Reading a minibinder interface on acylneuraminate cytidylyltransferase

The binder covers a patch of acylneuraminate cytidylyltransferase made up of a short strand, the loops on either side of it and parts of neighboring helices.

Target sequence: MGKVVAIVQARMGSTRLPGKVMMDLEGRPVLHRVVTRTLRSTLLDEAVVATTTQQADGAIVEYCRHQGWPCFRGSEDDVLDRYYRAASDCGAEIVVRITSDCPLIDPEIIDMVVGKFLSSRDLDYASNTLPPRTFPRGLDVEVLSYAALERAWHDELFAPRKIWGRRIWPRDFVS

Starting binder, 74 residues: QRERKFLVIFRGPDGTIKAMIFTDKEFRELVKLLERLQKSKDEESAVKALRKFLSRLGYKDFSDEELRAMIRAQ

Structure prediction before any mutation:
Amino acid sequence: MGKVVAIVQARMGSTRLPGKVMMDLEGRPVLHRVVTRTLRSTLLDEAVVATTTQQADGAIVEYCRHQGWPCFRGSEDDVLDRYYRAASDCGAEIVVRITSDCPLIDPEIIDMVVGKFLSSRDLDYASNTLPPRTFPRGLDVEVLSYAALERAWHDELFAPRKIWGRRIWPRDFVS
Amino acid sequence: QRERKFLVIFRGPDGTIKAMIFTDKEFRELVKLLERLQKSKDEESAVKALRKFLSRLGYKDFSDEELRAMIRAQ
């Protein structure tokens, strides 16, 4: 069974609320709530915070260092590349995408989606975010194989690479 | 070039979890169907059409309320 890694995408640059991932929520940053709840999942081997090389994101890097969380810095605009290189760097064979704006992320839902992905042969992707969408916002979990991520990285037909900041798959459903 | 497969997780109105596996082609057909059915003024006919589509793919155990939830979802 391959290494299962949650990649928690996080950056300070939010057009609606700059720096919201580091804002206080009950005494800890929002990012702290997301990462610690994600780590309660029993099917994850690791969680890695994926942020950018922008200067403002140094705050995220410093926080991760203090908490002892793996942290990867990559391109701001090329979100697919950031996922691919973060996954490659930590040896992930299965990638779970978690966004840093969901402090109530549910580790039981993470385990449910990951578990269904692992129990099926030849899947490229599993999620609770595809149509018909029946889960509340803030509970989004997307899972894909490293092979599918690598194929998307090599193939410009999958999606504009920036769109991966909103969802991984499938690109044809971008609206 | 292997056709991609992906799993869609559905939570029904009563909290029941069901999963469906689609190829790229099947999922594109589902999305186009859902977009059309979501615009329909005749939900009963939309439920029947969705049931026919899913049954053809082997997904036969959805209630009418579950199918309505799929049509009403975003």
């Amino acid at each position: 069974m391959g290494k299962v890694v949650a990649i928690v995408q996080a950056r300070m640059g939010s057009t609606r609320l700059p720096g919201k991932v580091m804002m206080d929520l009950e005494g800890r940053p929002v990012l702290h709530r997301v990462v610690t709840r994600t780590l309660r999942s029993t099917l994850l081997d690791e969680a890695v915070v994926a942020t950018t090389t922008q200067q403002a994101d140094g705050a995220i890097v410093e926080y991760c260092r203090h908490q002892g969380w793996p942290c990867f810095r990559g391109s701001e605009d090329d979100v697919l590349d950031r996922y691919y290189r973060a996954a490659s760097d930590c040896g992930a064979e299965i990638v779970v995408r978690i966004t840093s704006d969901c402090p109530l992320i549910d580790p039981e839902i993470i385990d449910m989606v990951v578990g269904k992905f692992l129990s099926s042969r030849d899947l490229d992707y599993a999620s609770n975010t595809l149509p018909p969408r029946t889960f509340p916002r803030g509970l989004d979990v997307e899972v894909l194989s490293y092979a599918a991520l690598e194929r998307a990285w090599h193939d410009e037909l999958f999606a504009p690479r920036k769109i991966w900041g909103r969802r991984i798959w499938p690109r044809d459903f971008v609206s | 070039q292997r056709e991609r497969k992906f799993l869609v997780i559905f939570r029904g109105p009563d909290g029941t979890i069901k999963a469906m596996i689609f190829t790229d082609k099947e999922f594109r057909e589902l999305v186009k169907l859902l977009e059309r059915l979501q615009k329909s003024k005749d939900e009963e006919s939309a439920v029947k059409a969705l049931r026919k589509f899913l049954s053809r793919l082997g997904y036969k155990d959805f209630s009418d309320e579950e199918l309505r939830a799929m049509i009403r979802a975003q």

The binder's first strand pairs with the target strand Y125 to S127, while its helices rest against the target loop around P131 and P132. All structures here are computed, so every binding effect is a prediction and not a measurement. Each trial makes a replacement in the baseline, the best binder up to that point.

Problem 1. How does L7M affect the binder compared with the baseline, here the starting design?

Solution. L7M probably outperforms it and becomes the new baseline. Position 7 lies in the binder's first strand. Like leucine, methionine rests against target K116, L123 and A126 and keeps the backbone hydrogen bonds to Y125 and S127. Elsewhere, binder A19 loses touch with target K116. The contacts do not explain the gain, though a flexible, unbranched side chain may fit this nonpolar spot more comfortably.

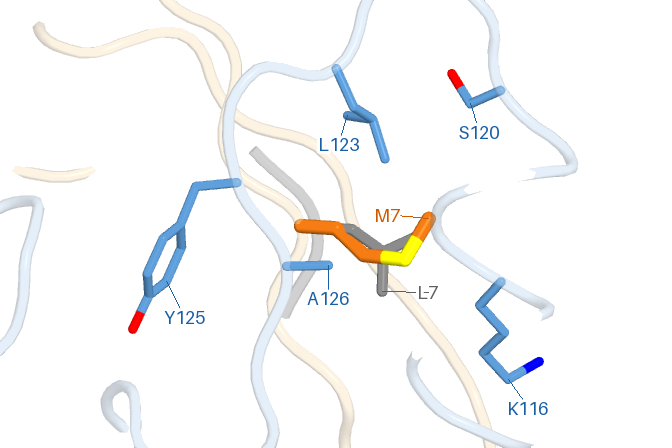
L7M beside target K116, L123 and A126, with the old side chain in gray, the new one in orange and target residues in blue. These views use one predicted model apiece and draw its polar contacts as dashes; the description keeps to bonds found in a majority of the models.

Problem 2. Should R11K be considered a gain-of-binding variant?

Solution. No, its predicted effect is neutral, and R11 stays. Farther along the first strand, either residue lies against target F135 and hydrogen bonds to T134 through its own backbone. Neither interaction appears to need arginine's particular tip.

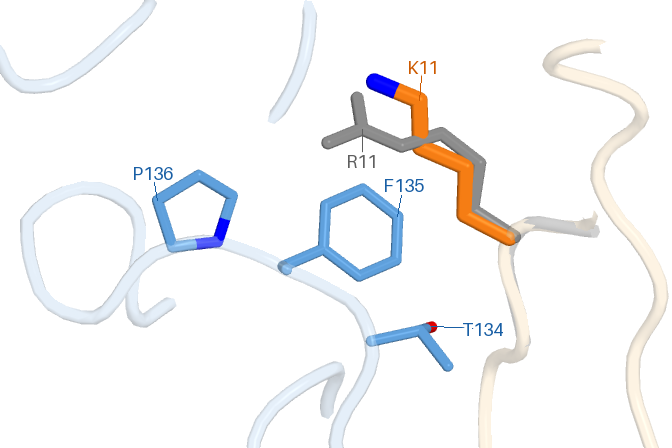
R11K with target T134, F135 and P136.

Problem 3. True or false: K5S would outperform the baseline in binding the target.

Solution. False, the two are predicted to tie, so K5 remains. This lysine, early in the first strand, holds target D124 through backbone hydrogen bonds. Serine keeps them and adds bonds to the backbone of target D122 and Y125, with no evident benefit.

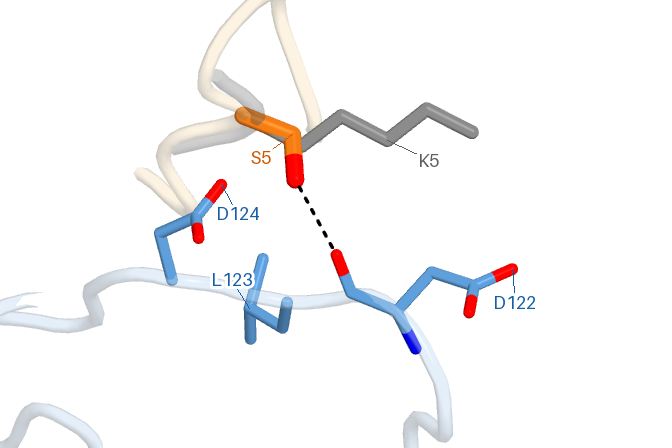
K5S with target D122, L123 and D124.

Problem 4. What does M7R do to affinity for the target?

Solution. It lowers predicted affinity sharply, and M7 is kept. Arginine retains methionine's contacts and adds hydrogen bonds to target S119 and the backbone of K116, while binder L34 loses target P131. The likely cost is placing a charge among nonpolar groups and beside a target lysine, which the new bonds do not repay.

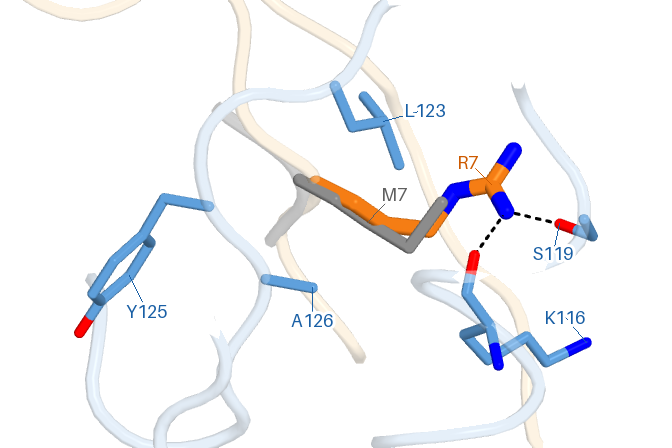
M7R with target K116, S119, L123 and A126.

Problem 5. How does K5Y compare with the baseline?

Solution. It probably matches the baseline, which stays unchanged. Tyrosine preserves the backbone bonds to target D124 and adds contact with L123. An aromatic ring serves about as well as lysine, suggesting that the main chain does the work here.

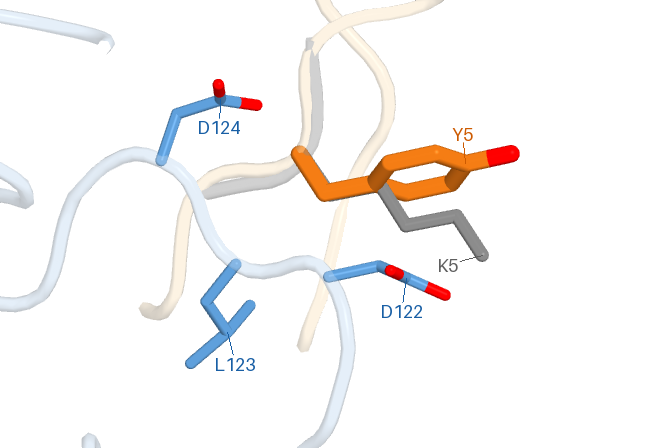
K5Y with target D122, L123 and D124.

Problem 6. Does M7N count as a gain-of-binding variant?

Solution. No, the model predicts a large loss, and it is set aside. Asparagine keeps the strand pairing and still meets target L123 and A126, but no longer reaches K116. New contacts of binder A19 with target K116 and binder R4 with target F158 do not compensate. Together with M7R, this suggests that the site suits a nonpolar side chain and is poor for a polar one, charged or not.

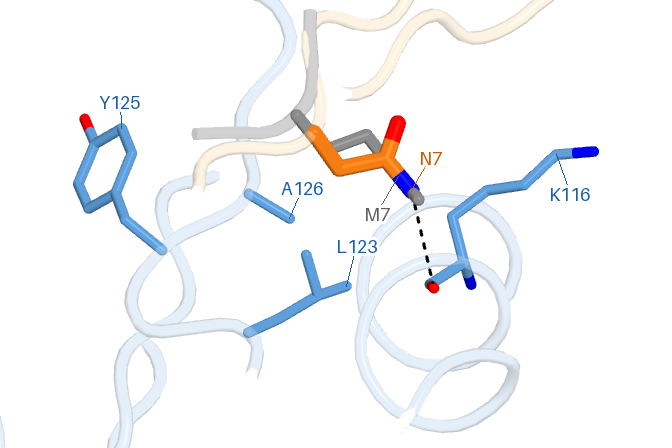
M7N with target K116, L123 and A126.

Problem 7. True or false: I21F would bind the target better than the baseline does.

Solution. False, it is expected to do far worse, so I21 stays. From the binder's second strand, both residues touch target L123, but with phenylalanine the binder shifts on the target. Binder K5 gains a salt bridge to target D122 and binder F10 reaches P132, while binder R4 and L34 lose D124 and P132, respectively. The ring may be too bulky for the original seating.

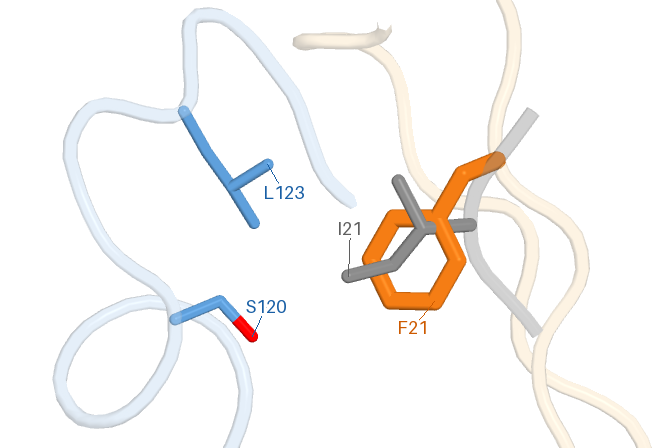
I21F with target S120 and L123.

Problem 8. What happens to affinity with R4M?

Solution. Predicted affinity rises, and the binder carrying L7M+R4M becomes the baseline. In the loop before the first strand, arginine lies against target D124 and F173. Methionine keeps only the D124 contact, and neighboring binder K5 gains a backbone hydrogen bond to target Y125. Removing a positive charge near target R151 may help the strands pair more closely.

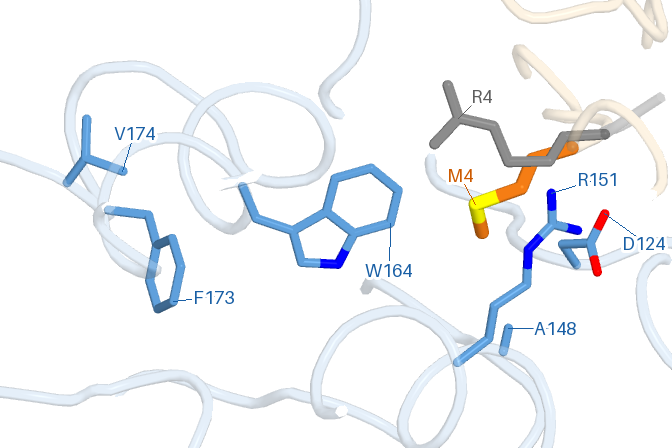
R4M with target D124, R151 and F173.

Problem 9. Evaluate R11N against the baseline.

Solution. It probably performs about the same and is not adopted. Asparagine keeps arginine's backbone bond to target T134 and its contact with F135, and also nestles against T134. Binder F6 picks up target L130. Position 11 seems to need neither a long side chain nor a positive charge.

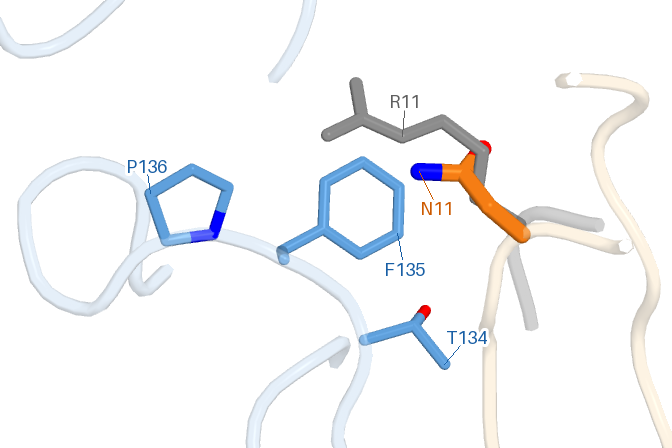
R11N with target T134, F135 and P136.

Problem 10. Should K5R be classed as a gain-of-binding variant?

Solution. No, modeled binding is essentially unchanged, and the baseline stands. Arginine keeps lysine's backbone bonds to target D124 and Y125 and adds a hydrogen bond to the backbone of D122. Binder A73 also meets target R133. As with serine, reaching D122 brings no clear reward.

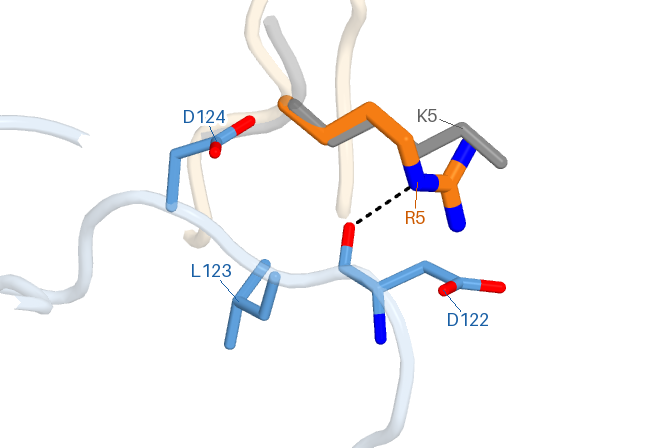
K5R with target D122, L123 and D124.

Problem 11. True or false: K5T would outperform the baseline.

Solution. False, the prediction is a tie, and K5 is retained. Threonine preserves the strand pairing and adds hydrogen bonds to target D122 and D124. Such bonds at an interface edge may simply take the place of bonds to water, leaving little net gain.

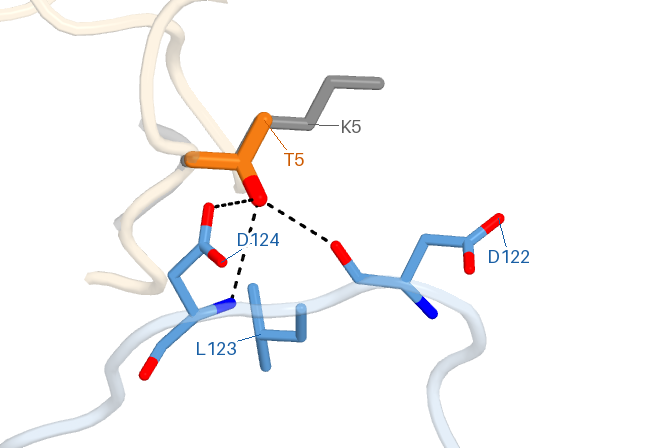
K5T with target D122, L123 and D124.

Problem 12. What does I9L do to affinity?

Solution. It leaves predicted affinity about where it was, so I9 stays. This first-strand isoleucine sits among target M112, V113, K116, S127 and F135, with backbone bonding to S127. Leucine keeps all of this and also touches N128. The largely nonpolar pocket seems to accept either shape at this size.

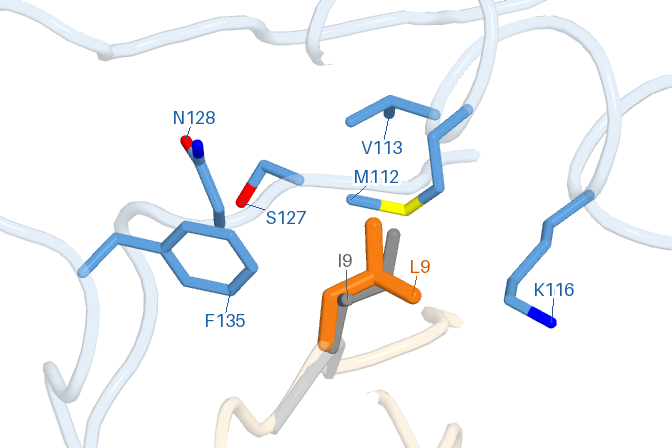
I9L with target M112, V113, K116, S127, N128 and F135.

Problem 13. How does A73I fare against the baseline?

Solution. It probably underperforms and is dropped. Alanine, in the loop at the binder's C-terminal end, rests on target P132. Isoleucine makes no lasting contact with the target, and binder V31 loses target P131 as well. The larger, branched side chain may not fit where the methyl group does.

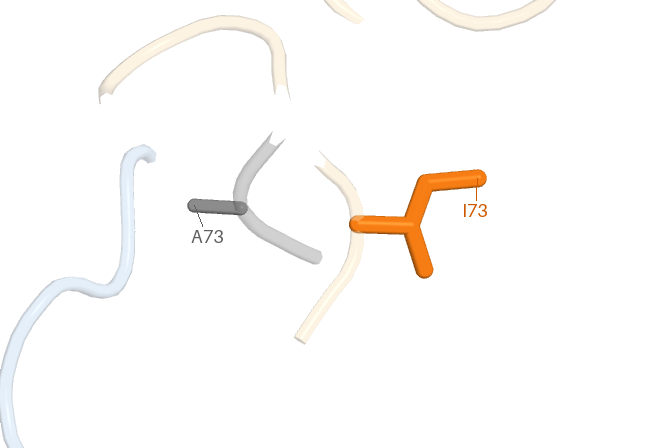
A73I with the old binder laid onto the new pose, where no target residue is close enough to be drawn.

Problem 14. Is M4K a gain-of-binding variant?

Solution. No, it is predicted to lose binding, and M4 stays. Where methionine lies against target D124, lysine only grazes D124, F173 and S175. Binder R2 loses its backbone bond to target R151, and binder K5 loses its bond to Y125. Both arginine and lysine trail methionine here, which suggests that a positive charge is unwelcome despite the nearby aspartate.

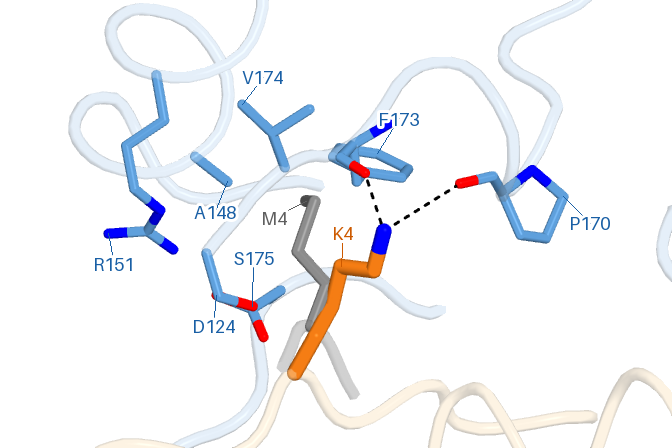
M4K with target D124, R151, F173 and S175.

Problem 15. True or false: R2L would bind better than the baseline.

Solution. False, it is expected to bind less well, so R2 remains. In the binder's opening loop, arginine forms a salt bridge with target D124 and a backbone hydrogen bond to R151, although it sits near that residue's like charge. Leucine gives up both and merely brushes R151, while binder F6 gains target L130. The lost interactions seem to matter more than any relief from repulsion.

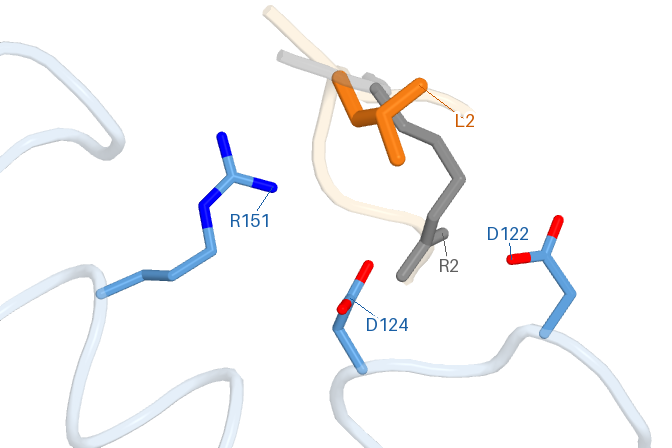
R2L with target D122, D124 and R151.

Problem 16. What effect does V8W have on affinity?

Solution. Predicted affinity falls steeply, and V8 is kept. This first-strand valine touches target L130. Tryptophan spreads over L130, P131 and P132 and hydrogen bonds to the L130 backbone, while binder Q1 gains target R151. However, binder V31 and L34 both lose target P131, so the large ring probably wedges the binder's first helix away from that loop.

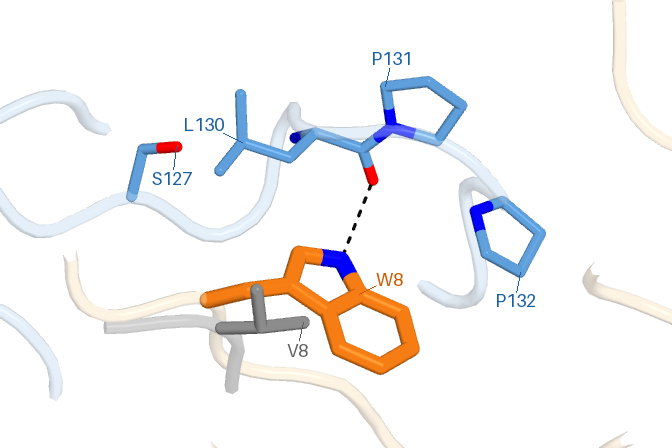
V8W with target L130, P131 and P132.

The best design overall carries R4M+L7M. It is predicted to bind better than the starting design, and its interface is modeled with confidence.

Final binder: QREMKFMVIFRGPDGTIKAMIFTDKEFRELVKLLERLQKSKDEESAVKALRKFLSRLGYKDFSDEELRAMIRAQ

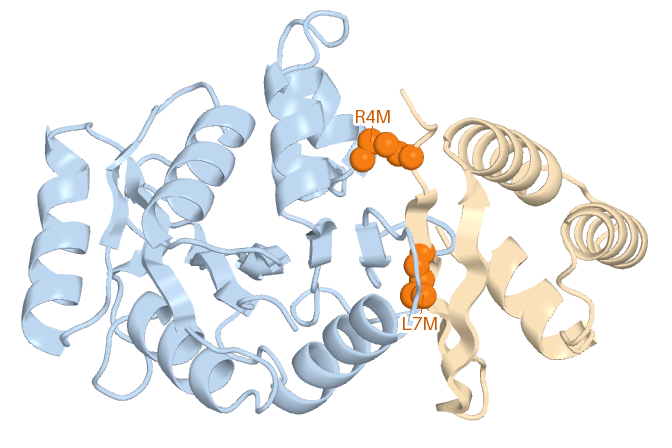
The final complex, with the target in pale blue, the binder in pale orange and the side chains that differ from the start as orange spheres.

The predictions favor a binder whose first strand pairs with target D124, Y125 and S127 through positions 5, 7 and 9, and bonds to T134 through position 11. Position 7 does best with methionine against target K116, L123 and A126, while position 9 takes isoleucine or leucine. In the opening loop, the models prefer uncharged methionine at position 4 and arginine at position 2, where it reaches target D124. Positions 5 and 11 tolerate every side chain tried, and extra hydrogen bonds at position 5 bring no predicted gain.

The models also favor keeping binder F27, V31, L34 and M70 against the target's L130 to P132 loop, although these residues are not themselves varied. The changes they disfavor are polar or charged residues at position 7, positive charge at position 4, loss of the salt bridge at position 2, and added bulk at binder V8, I21 or A73.